# Redesigning a minibinder for type II secretion system protein H

The target is type II secretion system protein H from *Pseudomonas*.

Target sequence: MMFALALVGMLTHISLPAYNTMSSGLQQHAAARDLAQALRTARSEALLRNQVVRLQALEDNWSNGWRMVVEQDGPLLLYEQRFERVSIVGNQPVARQVRFSGLGVPMHEGGAFQAGTLFICQRPDPFSQYRVVLAPTGRVSLREEPGEQPLCAAGGSDQ

Starting binder sequence: QHLSEAEILLLAMLEIMEAFEEEGFDFTPYFQDGELKEIEEDDPLIEIFQALYREYMRVRRAQQ

In silico complex, binder last:
């Protein structure tokens, strides 16, 4: 009896880290897919409306989620999504938002092309396993590219 | 339905970028900090793209 309980306890200690690693990867991939789809939807909405549509990080932090807004007099909120378990950090060109013109082109307010990468991590690990790449054409790519640099560390202090 | 000069230049640039993307070229690193970095690709079409970008930005700034 006592040996069986000890064996179950040891197997649980070995199995839990492997399960947590797989669960973390699935959550990161799901968040990356949702973000990529949100970007593609924002671009489609901009094209259909012939208006600027932005995907904006909540509280200037992609890790909190995002909202999709049509830029017009009295901005129109289309959609908002929140996350709790992943960290998402955009590089400087996409740190706070992505704006799509009515032609579906990602553009800063001054008319320069917007392009960049959003890195997805599992908190508190600052190393990215997935990234979403925004090309200047508006093409959105989801990539599984584990990094050796702590690309999500910029948002780690908010934990 | 009438396209401005800036929109015509933009569409020409998009056409070039899409053609190179189909062949596996990634333009994303060259647009860091909101400015086009010089592209070291040895292709006359890249030279045309960079000239179009300069004209697009000139036209865009004149409209502001």
């Amino acid at each position: 009896m006592m040996f069986a309980l000890a064996l179950v306890g040891m197997l649980t200690h070995i199995s839990l880290p492997a399960y947590n690693t797989m669960s973390s990867g699935l959550q990161q991939h799901a968040a990356a897919r949702d973000l990529a789809q949100a970007l593609r939807t924002a671009r489609s909405e901009a094209l259909l409306r012939n208006q600027v549509v932005r995907l904006q990080a909540l509280e200037d932090n992609w890790s909190n989620g995002w909202r999709m807004v049509v830029e017009q007099d009295g901005p129109l909120l289309l959609y908002e999504q929140r996350f709790e378990r992943v960290s998402i950090v955009g590089n400087q060109p996409v740190a706070r938002q992505v704006r799509f013109s009515g032609l579906g082109v990602p553009m800063h307010e001054g008319g320069a092309f917007q392009a960049g990468t959003l890195f997805i991590c599992q908190r508190p690990d600052p190393f990215s396993q997935y990234r979403v790449v925004l090309a200047p054409t508006g093409r959105v790519s989801l990539r599984e590219e584990p990094g050796e640099q702590p690309l999500c560390a910029a948002g780690g202090s908010d934990q | 339905q009438h396209l401005s000069e800036a929109e015509i230049l933009l569409l020409a640039m998009l056409e070039i970028m899409e053609a190179f993307e189909e062949e596996g070229f990634d333009f994303t690193p060259y647009f860091q900090d909101g400015e086009l970095k010089e592209i070291e690709e040895d292709d006359p079409l890249i030279e045309i793209f960079q000239a179009l970008y300069r004209e697009y930005m000139r036209v865009r700034r004149a409209q502001q």

All structures and binding changes described here are computational predictions, not laboratory observations.

## Round 1: D26Q/Y53W

If D26Q/Y53W is tested, it is predicted to come out far behind the parent, meaning the best design so far, here the starting binder. In the parent, loop residue D26 forms a salt bridge with target R143, and Y53 on helix 2 rests against target F113. The variant cannot be placed reliably on the target. Glutamine removes a charge and tryptophan adds bulk, so either could be responsible.

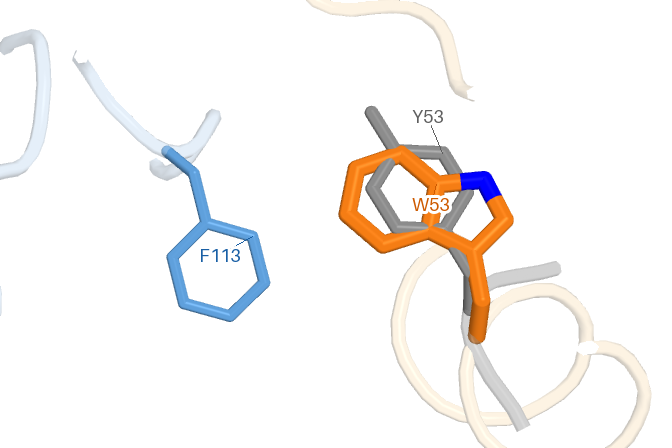
Y53W beside target F113, with the old side chain in gray, the new one in orange and the target in blue. These views use one predicted model apiece and draw its polar contacts as dashes; only those that persist from model to model count as bonds in the text.

## Round 2: L3F

L3F versus the parent: equivalent in predicted binding. L3, in the binder's N-terminal loop, has no stable contact with the target, and phenylalanine only grazes target L103. The ring probably buries too little surface to matter, and L3 stays.

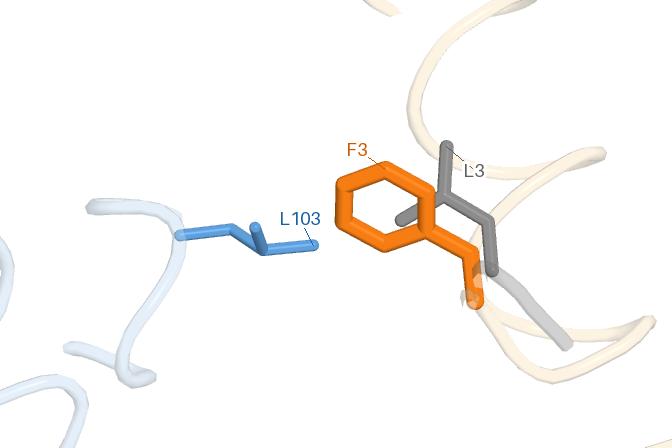
L3F near target L103.

## Round 3: E7H/F31L

In a word, the prediction for E7H/F31L is worse. Histidine keeps the glutamate's contact between helix 1 and target L103, and leucine at loop position 31 still meets target F113 and P136.

The surroundings shift, however. Binder F27 loses target P136 and binder T28 loses target A115. Meanwhile, binder G34 and R60 gain hydrogen bonds to the target backbone at F113 and G111, respectively, and binder L36 reaches target F113. The smaller leucine may reseat the loop unfavorably, though its effect is not isolated.

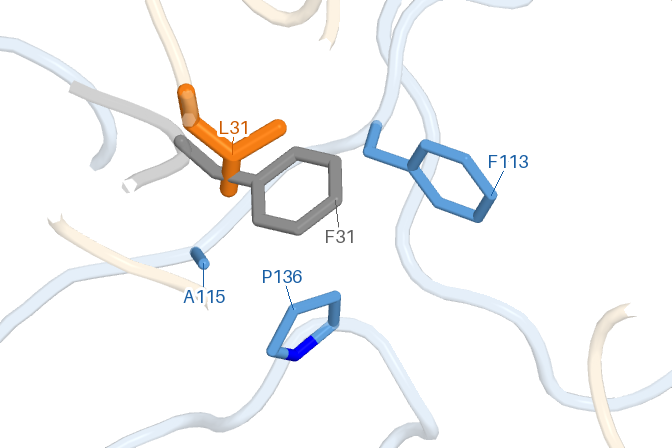
F31L with target F113, A115 and P136.

## Round 4: F27Y/F31W

For the F27Y/F31W variant, the modelled interface binds far worse. Both of the parent's phenylalanines lie against target P136, and F31 also touches target F113. No dependable binding arrangement emerges for the variant. An added hydroxyl or a larger ring may fit poorly on this nonpolar patch.

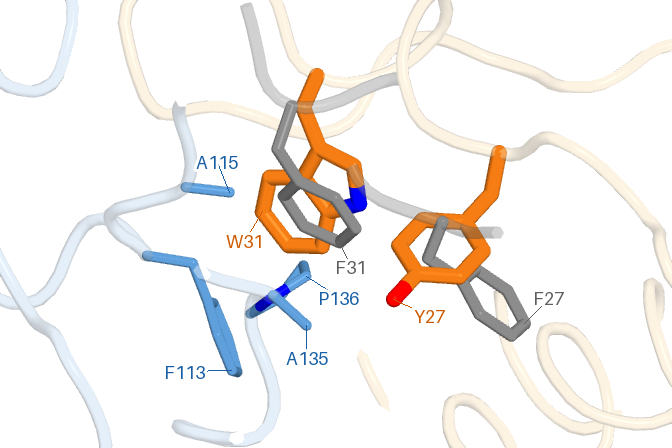
F27Y/F31W with target F113, A115, A135 and P136.

## Round 5: L10E

L10E, applied to this binder, yields predicted binding on a par with the parent's. On helix 1, leucine contacts target V105 and F113, whereas glutamate contacts target L103, M107 and F113. Binder Y53 gains a hydrogen bond to the target's F113 backbone and binder R60 meets target G111, while binder Y56 loses target M107. Glutamate's methylene groups may supply enough packing for these changes to balance. L10 stays.

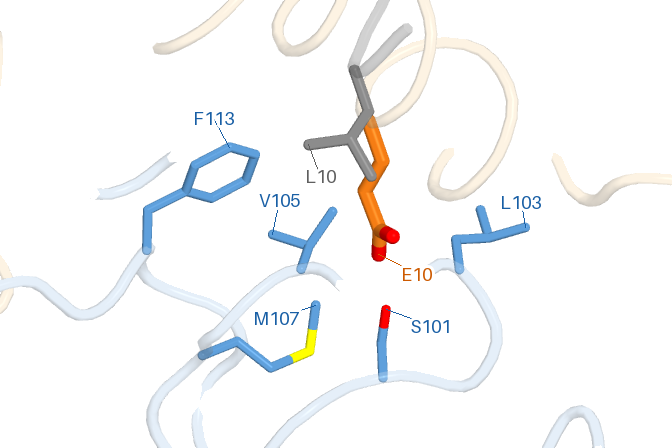
L10E among target L103, V105, M107 and F113.

## Round 6: E7V

Applied to the parent, E7V is computed to be binding-neutral. Glutamate leans on target L103, while the shorter valine makes no lasting contact. That contact therefore seems to contribute little, and the parent is unchanged.

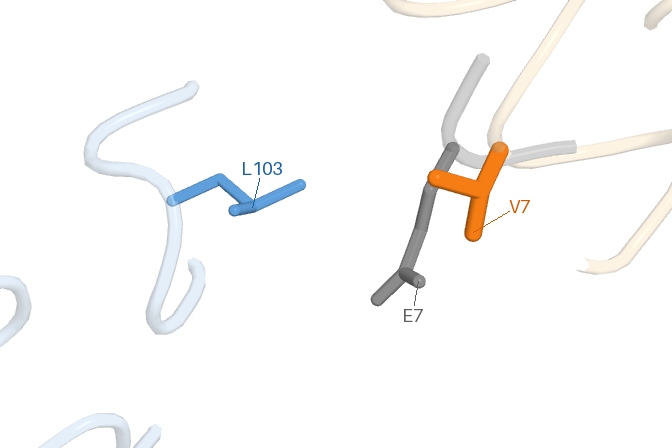
E7V near target L103.

## Round 7: F27E/Q64E

If F27E/Q64E is tested, it is expected to fall far behind the parent. Binder F27 covers target P136, while the C-terminal Q64 has no consistent partner. The variant's position on the target is too uncertain to read contacts from. Putting a charge where a ring meets proline is the likelier cause, but the pair cannot prove it.

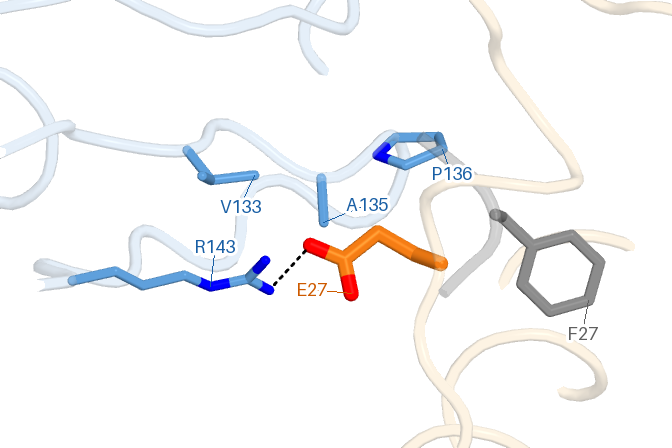
F27E with target V133, A135, P136 and R143.

## Round 8: E21D

E21D versus the parent: weaker predicted binding. From helix 1, E21 both packs against and hydrogen-bonds to target T137, and it forms a salt bridge with target R139. Aspartate keeps the salt bridge and lies against the arginine, but loses both interactions with the threonine. It is one methylene shorter, which suggests that charge alone is not enough here and reach matters.

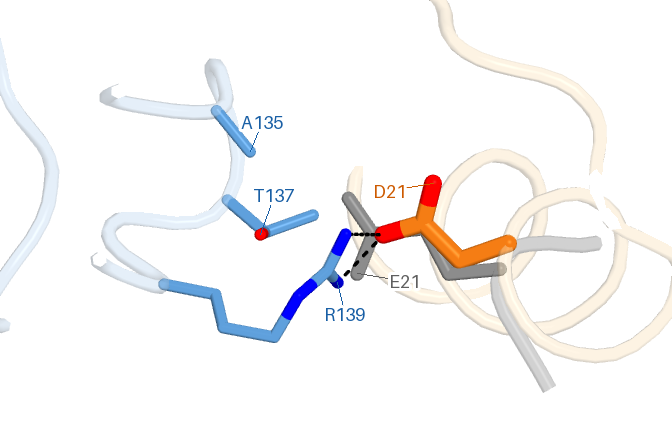
E21D with target A135, T137 and R139.

## Round 9: E7K/F31Y

Summed up briefly, the prediction for E7K/F31Y is much worse. The parent's E7 touches target L103 and its F31 sits against target F113 and P136, but the variant has no trustworthy placement. Since position 7 tolerates valine, suspicion falls on tyrosine's hydroxyl in a nonpolar setting. The charge reversal from lysine could also contribute.

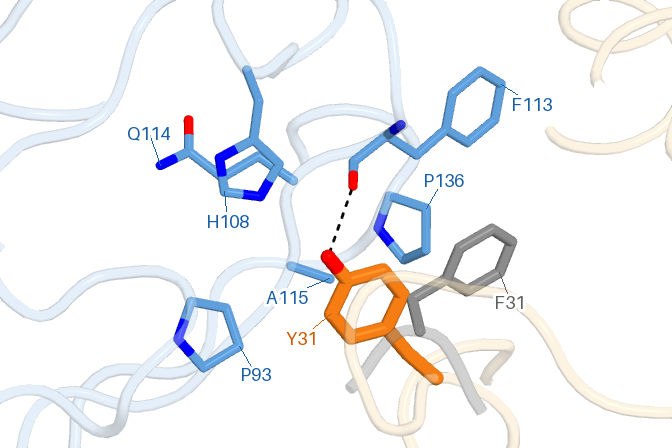
F31Y with target F113, A115, P136 and their neighbors.

## Round 10: L10I/E23K

For the L10I/E23K variant, the interface is predicted to bind better. Binder position 10 trades target V105 and F113 for L103 and M107, hydrophobic side chains that may suit isoleucine's branched shape. Position 23, also on helix 1, has no steady partner before or after, though it reverses its charge.

Glutamate at position 10 also reaches those two target residues without a gain, so reaching them is not a full explanation. Neither substitution earns sole credit, and both enter the new parent.

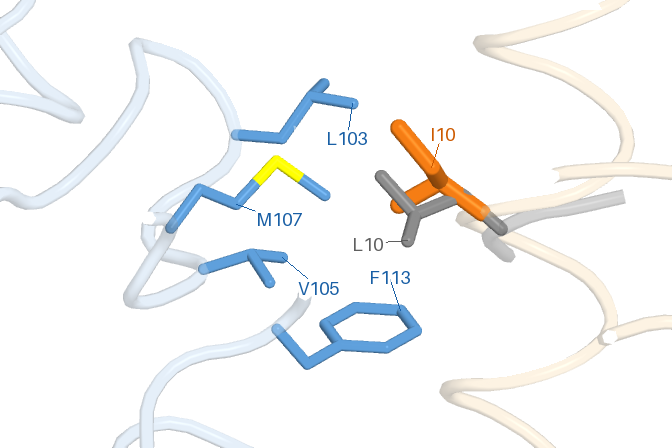
L10I among target L103, V105, M107 and F113.

## Round 11: Q32P

Q32P, applied to this binder, yields tighter predicted binding. The loop glutamine only brushes target P93, and proline brushes target Q92 and P93. Elsewhere, binder E21 gains packing against target R139. With so little direct contact, proline may help by restricting the backbone next to binder F31, holding the loop nearer its bound shape. Q32P is carried forward.

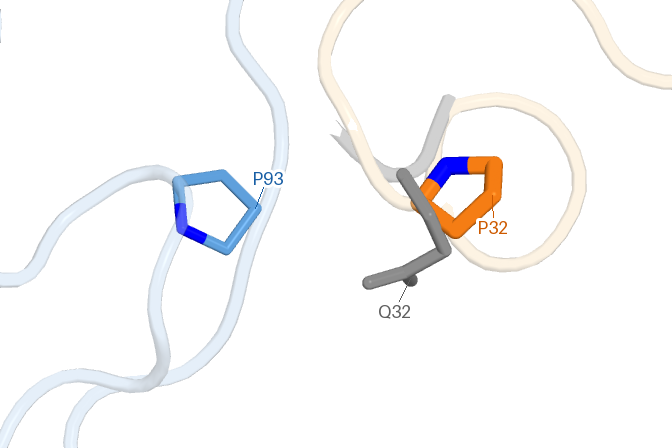
Q32P beside target P93.

## Round 12: E41I/F49L

Applied to the parent, E41I/F49L is predicted to favor binding. Neither loop position 41 nor helix 2 position 49 of the binder engages the target before or after, and binder M17 loses its contact with target P136. The contacts do not explain the gain. Both substitutions join the parent.

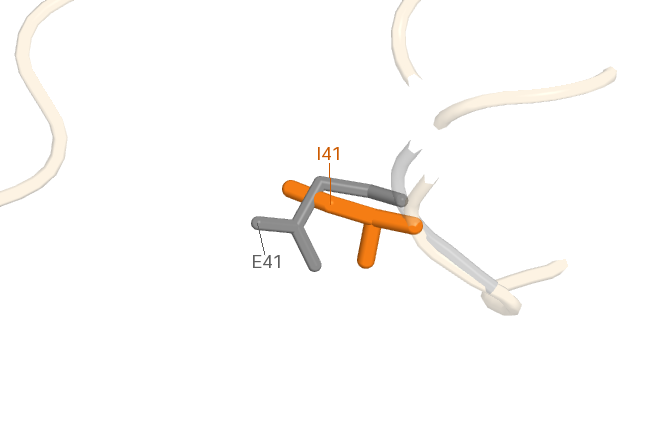
E41I, with no target residue close enough to be drawn.

## Round 13: F31W/P32H

If F31W/P32H is tested, it is predicted to finish far behind the parent. Tryptophan keeps target F113 and P136 and adds A115, while histidine gives up proline's light touch on target P93. Binder I10 gains target F113, and binder M17 regains target P136.

However, target F113 loses its packing with binder Y53 and a backbone-to-backbone hydrogen bond with binder G34, which the current parent has. A bulkier ring, a more flexible loop or both may cost more than the added contacts repay.

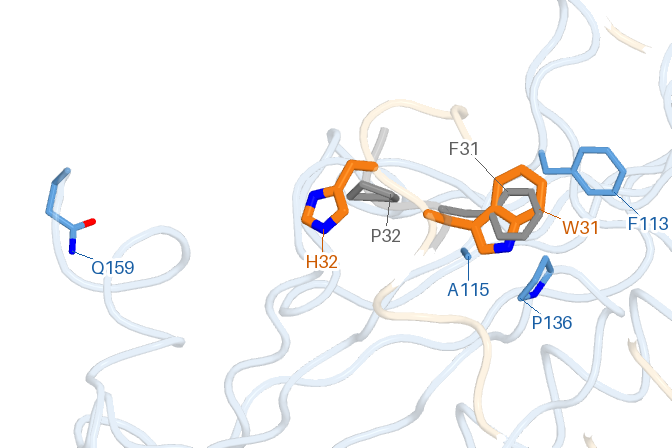
F31W/P32H with target F113, A115 and P136.

## Round 14: F27I/T28I

F27I/T28I versus the parent: weaker computed binding. Binder I27 still meets target P136, but position 28 moves from target A115, G116 and V133 to A135. The salt bridge from binder D26 to target R143 disappears, as does binder Y56's contact with target F113.

New packing of binder I10 on target V105, and of binder M17 on target F113 and P136, apparently fails to compensate. Either isoleucine could be displacing the loop.

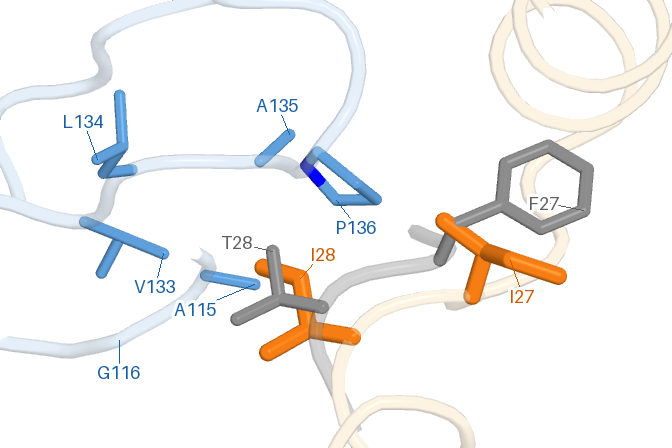
F27I/T28I with target A115, G116, V133, A135 and P136.

## Round 15: Q63E

In a word, the prediction for Q63E is neutral. This position at the end of the binder's helix 2 makes no persistent target contact as either residue, so the added charge probably has little to act on. Q63 stays.

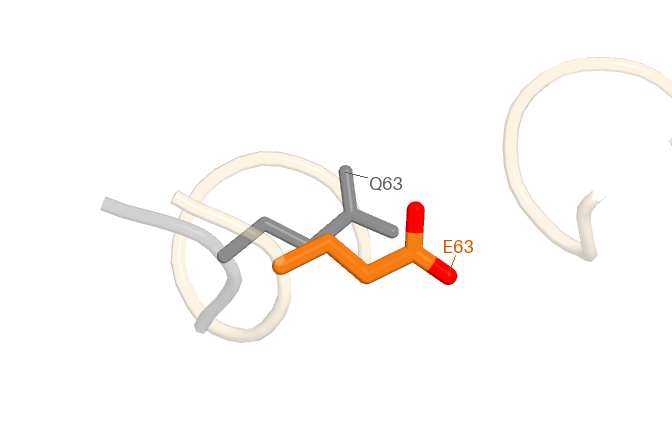
Q63E, with no target residue near enough to show.

## Round 16: T28A/P32E

For the T28A/P32E variant, the modelled interface binds worse. Binder T28 nestles against target A115, G116 and V133, whereas alanine only skims target A115 and the strand from V133 to P136. Glutamate at 32 touches target P93 as lightly as proline does, and binder G34 loses its backbone hydrogen bond with target F113. Both thinner packing and a looser loop could contribute.

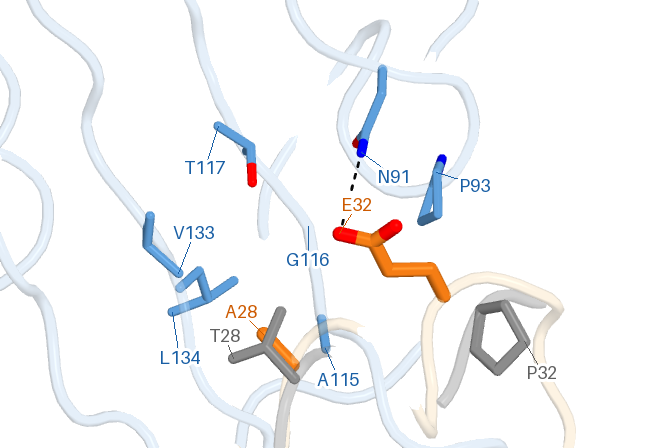
T28A/P32E with target P93, A115, G116 and V133.

## Round 17: T28A

T28A, applied to this binder, yields looser predicted binding. Alanine again replaces threonine's close fit against target A115, G116 and V133 with glancing contacts. With binder P32 retained, this shows that shrinking position 28 is enough to hurt, probably because a lone methyl group cannot fill the space. T28 stays.

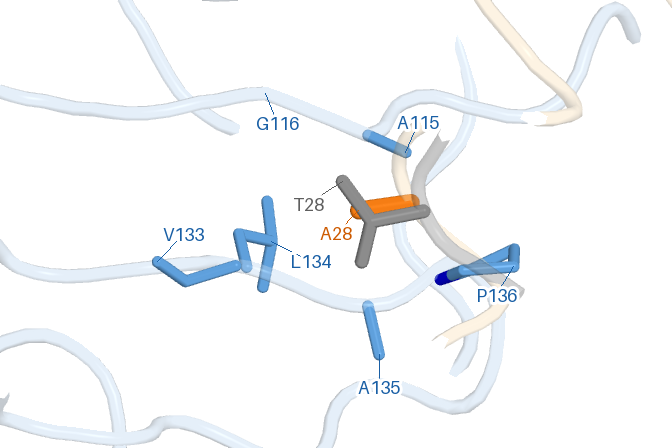
T28A with target A115, G116 and V133 through P136.

## The resulting design

The best design is the parent from round 12, carrying L10I/E23K/Q32P/E41I/F49L. It is predicted to bind far better than the starting binder, and its interface is modelled with confidence.

Final sequence: QHLSEAEILILAMLEIMEAFEEKGFDFTPYFPDGELKEIEIDDPLIEILQALYREYMRVRRAQQ

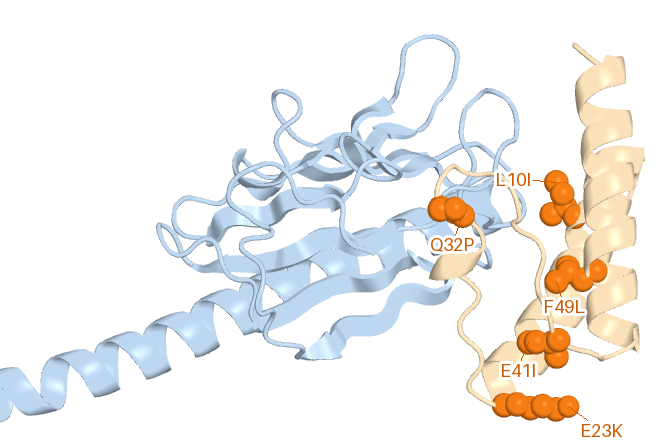
The whole final complex, with the target in pale blue, the binder in pale orange and side chains that differ from the start as orange spheres.

## What this target wants from a binder

The predictions favor a binder loop that fits closely over the target's nonpolar surface around F113 and P136. That means phenylalanines at binder positions 27 and 31, threonine at 28 against target A115, G116 and V133, and proline at 32, probably for rigidity. In the best design, binder D26 pairs with target R143 and binder G34 hydrogen-bonds to the target's F113 backbone, securing this stretch at both ends.

On helix 1, the predictions favor glutamate at 21, long enough to hydrogen-bond to target T137. Binder I10, L11, M13 and L14 lay hydrophobic side chains across target L103, V105, M107 and F113. From helix 2, Y53 and Y56 also meet target F113, while Y56, R60 and the terminal Q64 hydrogen-bond to the target backbone at G110 or G111. Most of these contacts are not probed individually.

The clearest things to avoid are shortening binder E21 or T28, since each weakens predicted binding on its own. Every variant that replaces binder F27 or F31 also fares worse, as does D26Q/Y53W, although that evidence comes entirely from paired substitutions. Binder positions 3, 7, 10 and 63 each tolerate a single change. Overall, the predictions favor preserving the loop's aromatic contacts and exploring the positions around them, including some that never touch the target.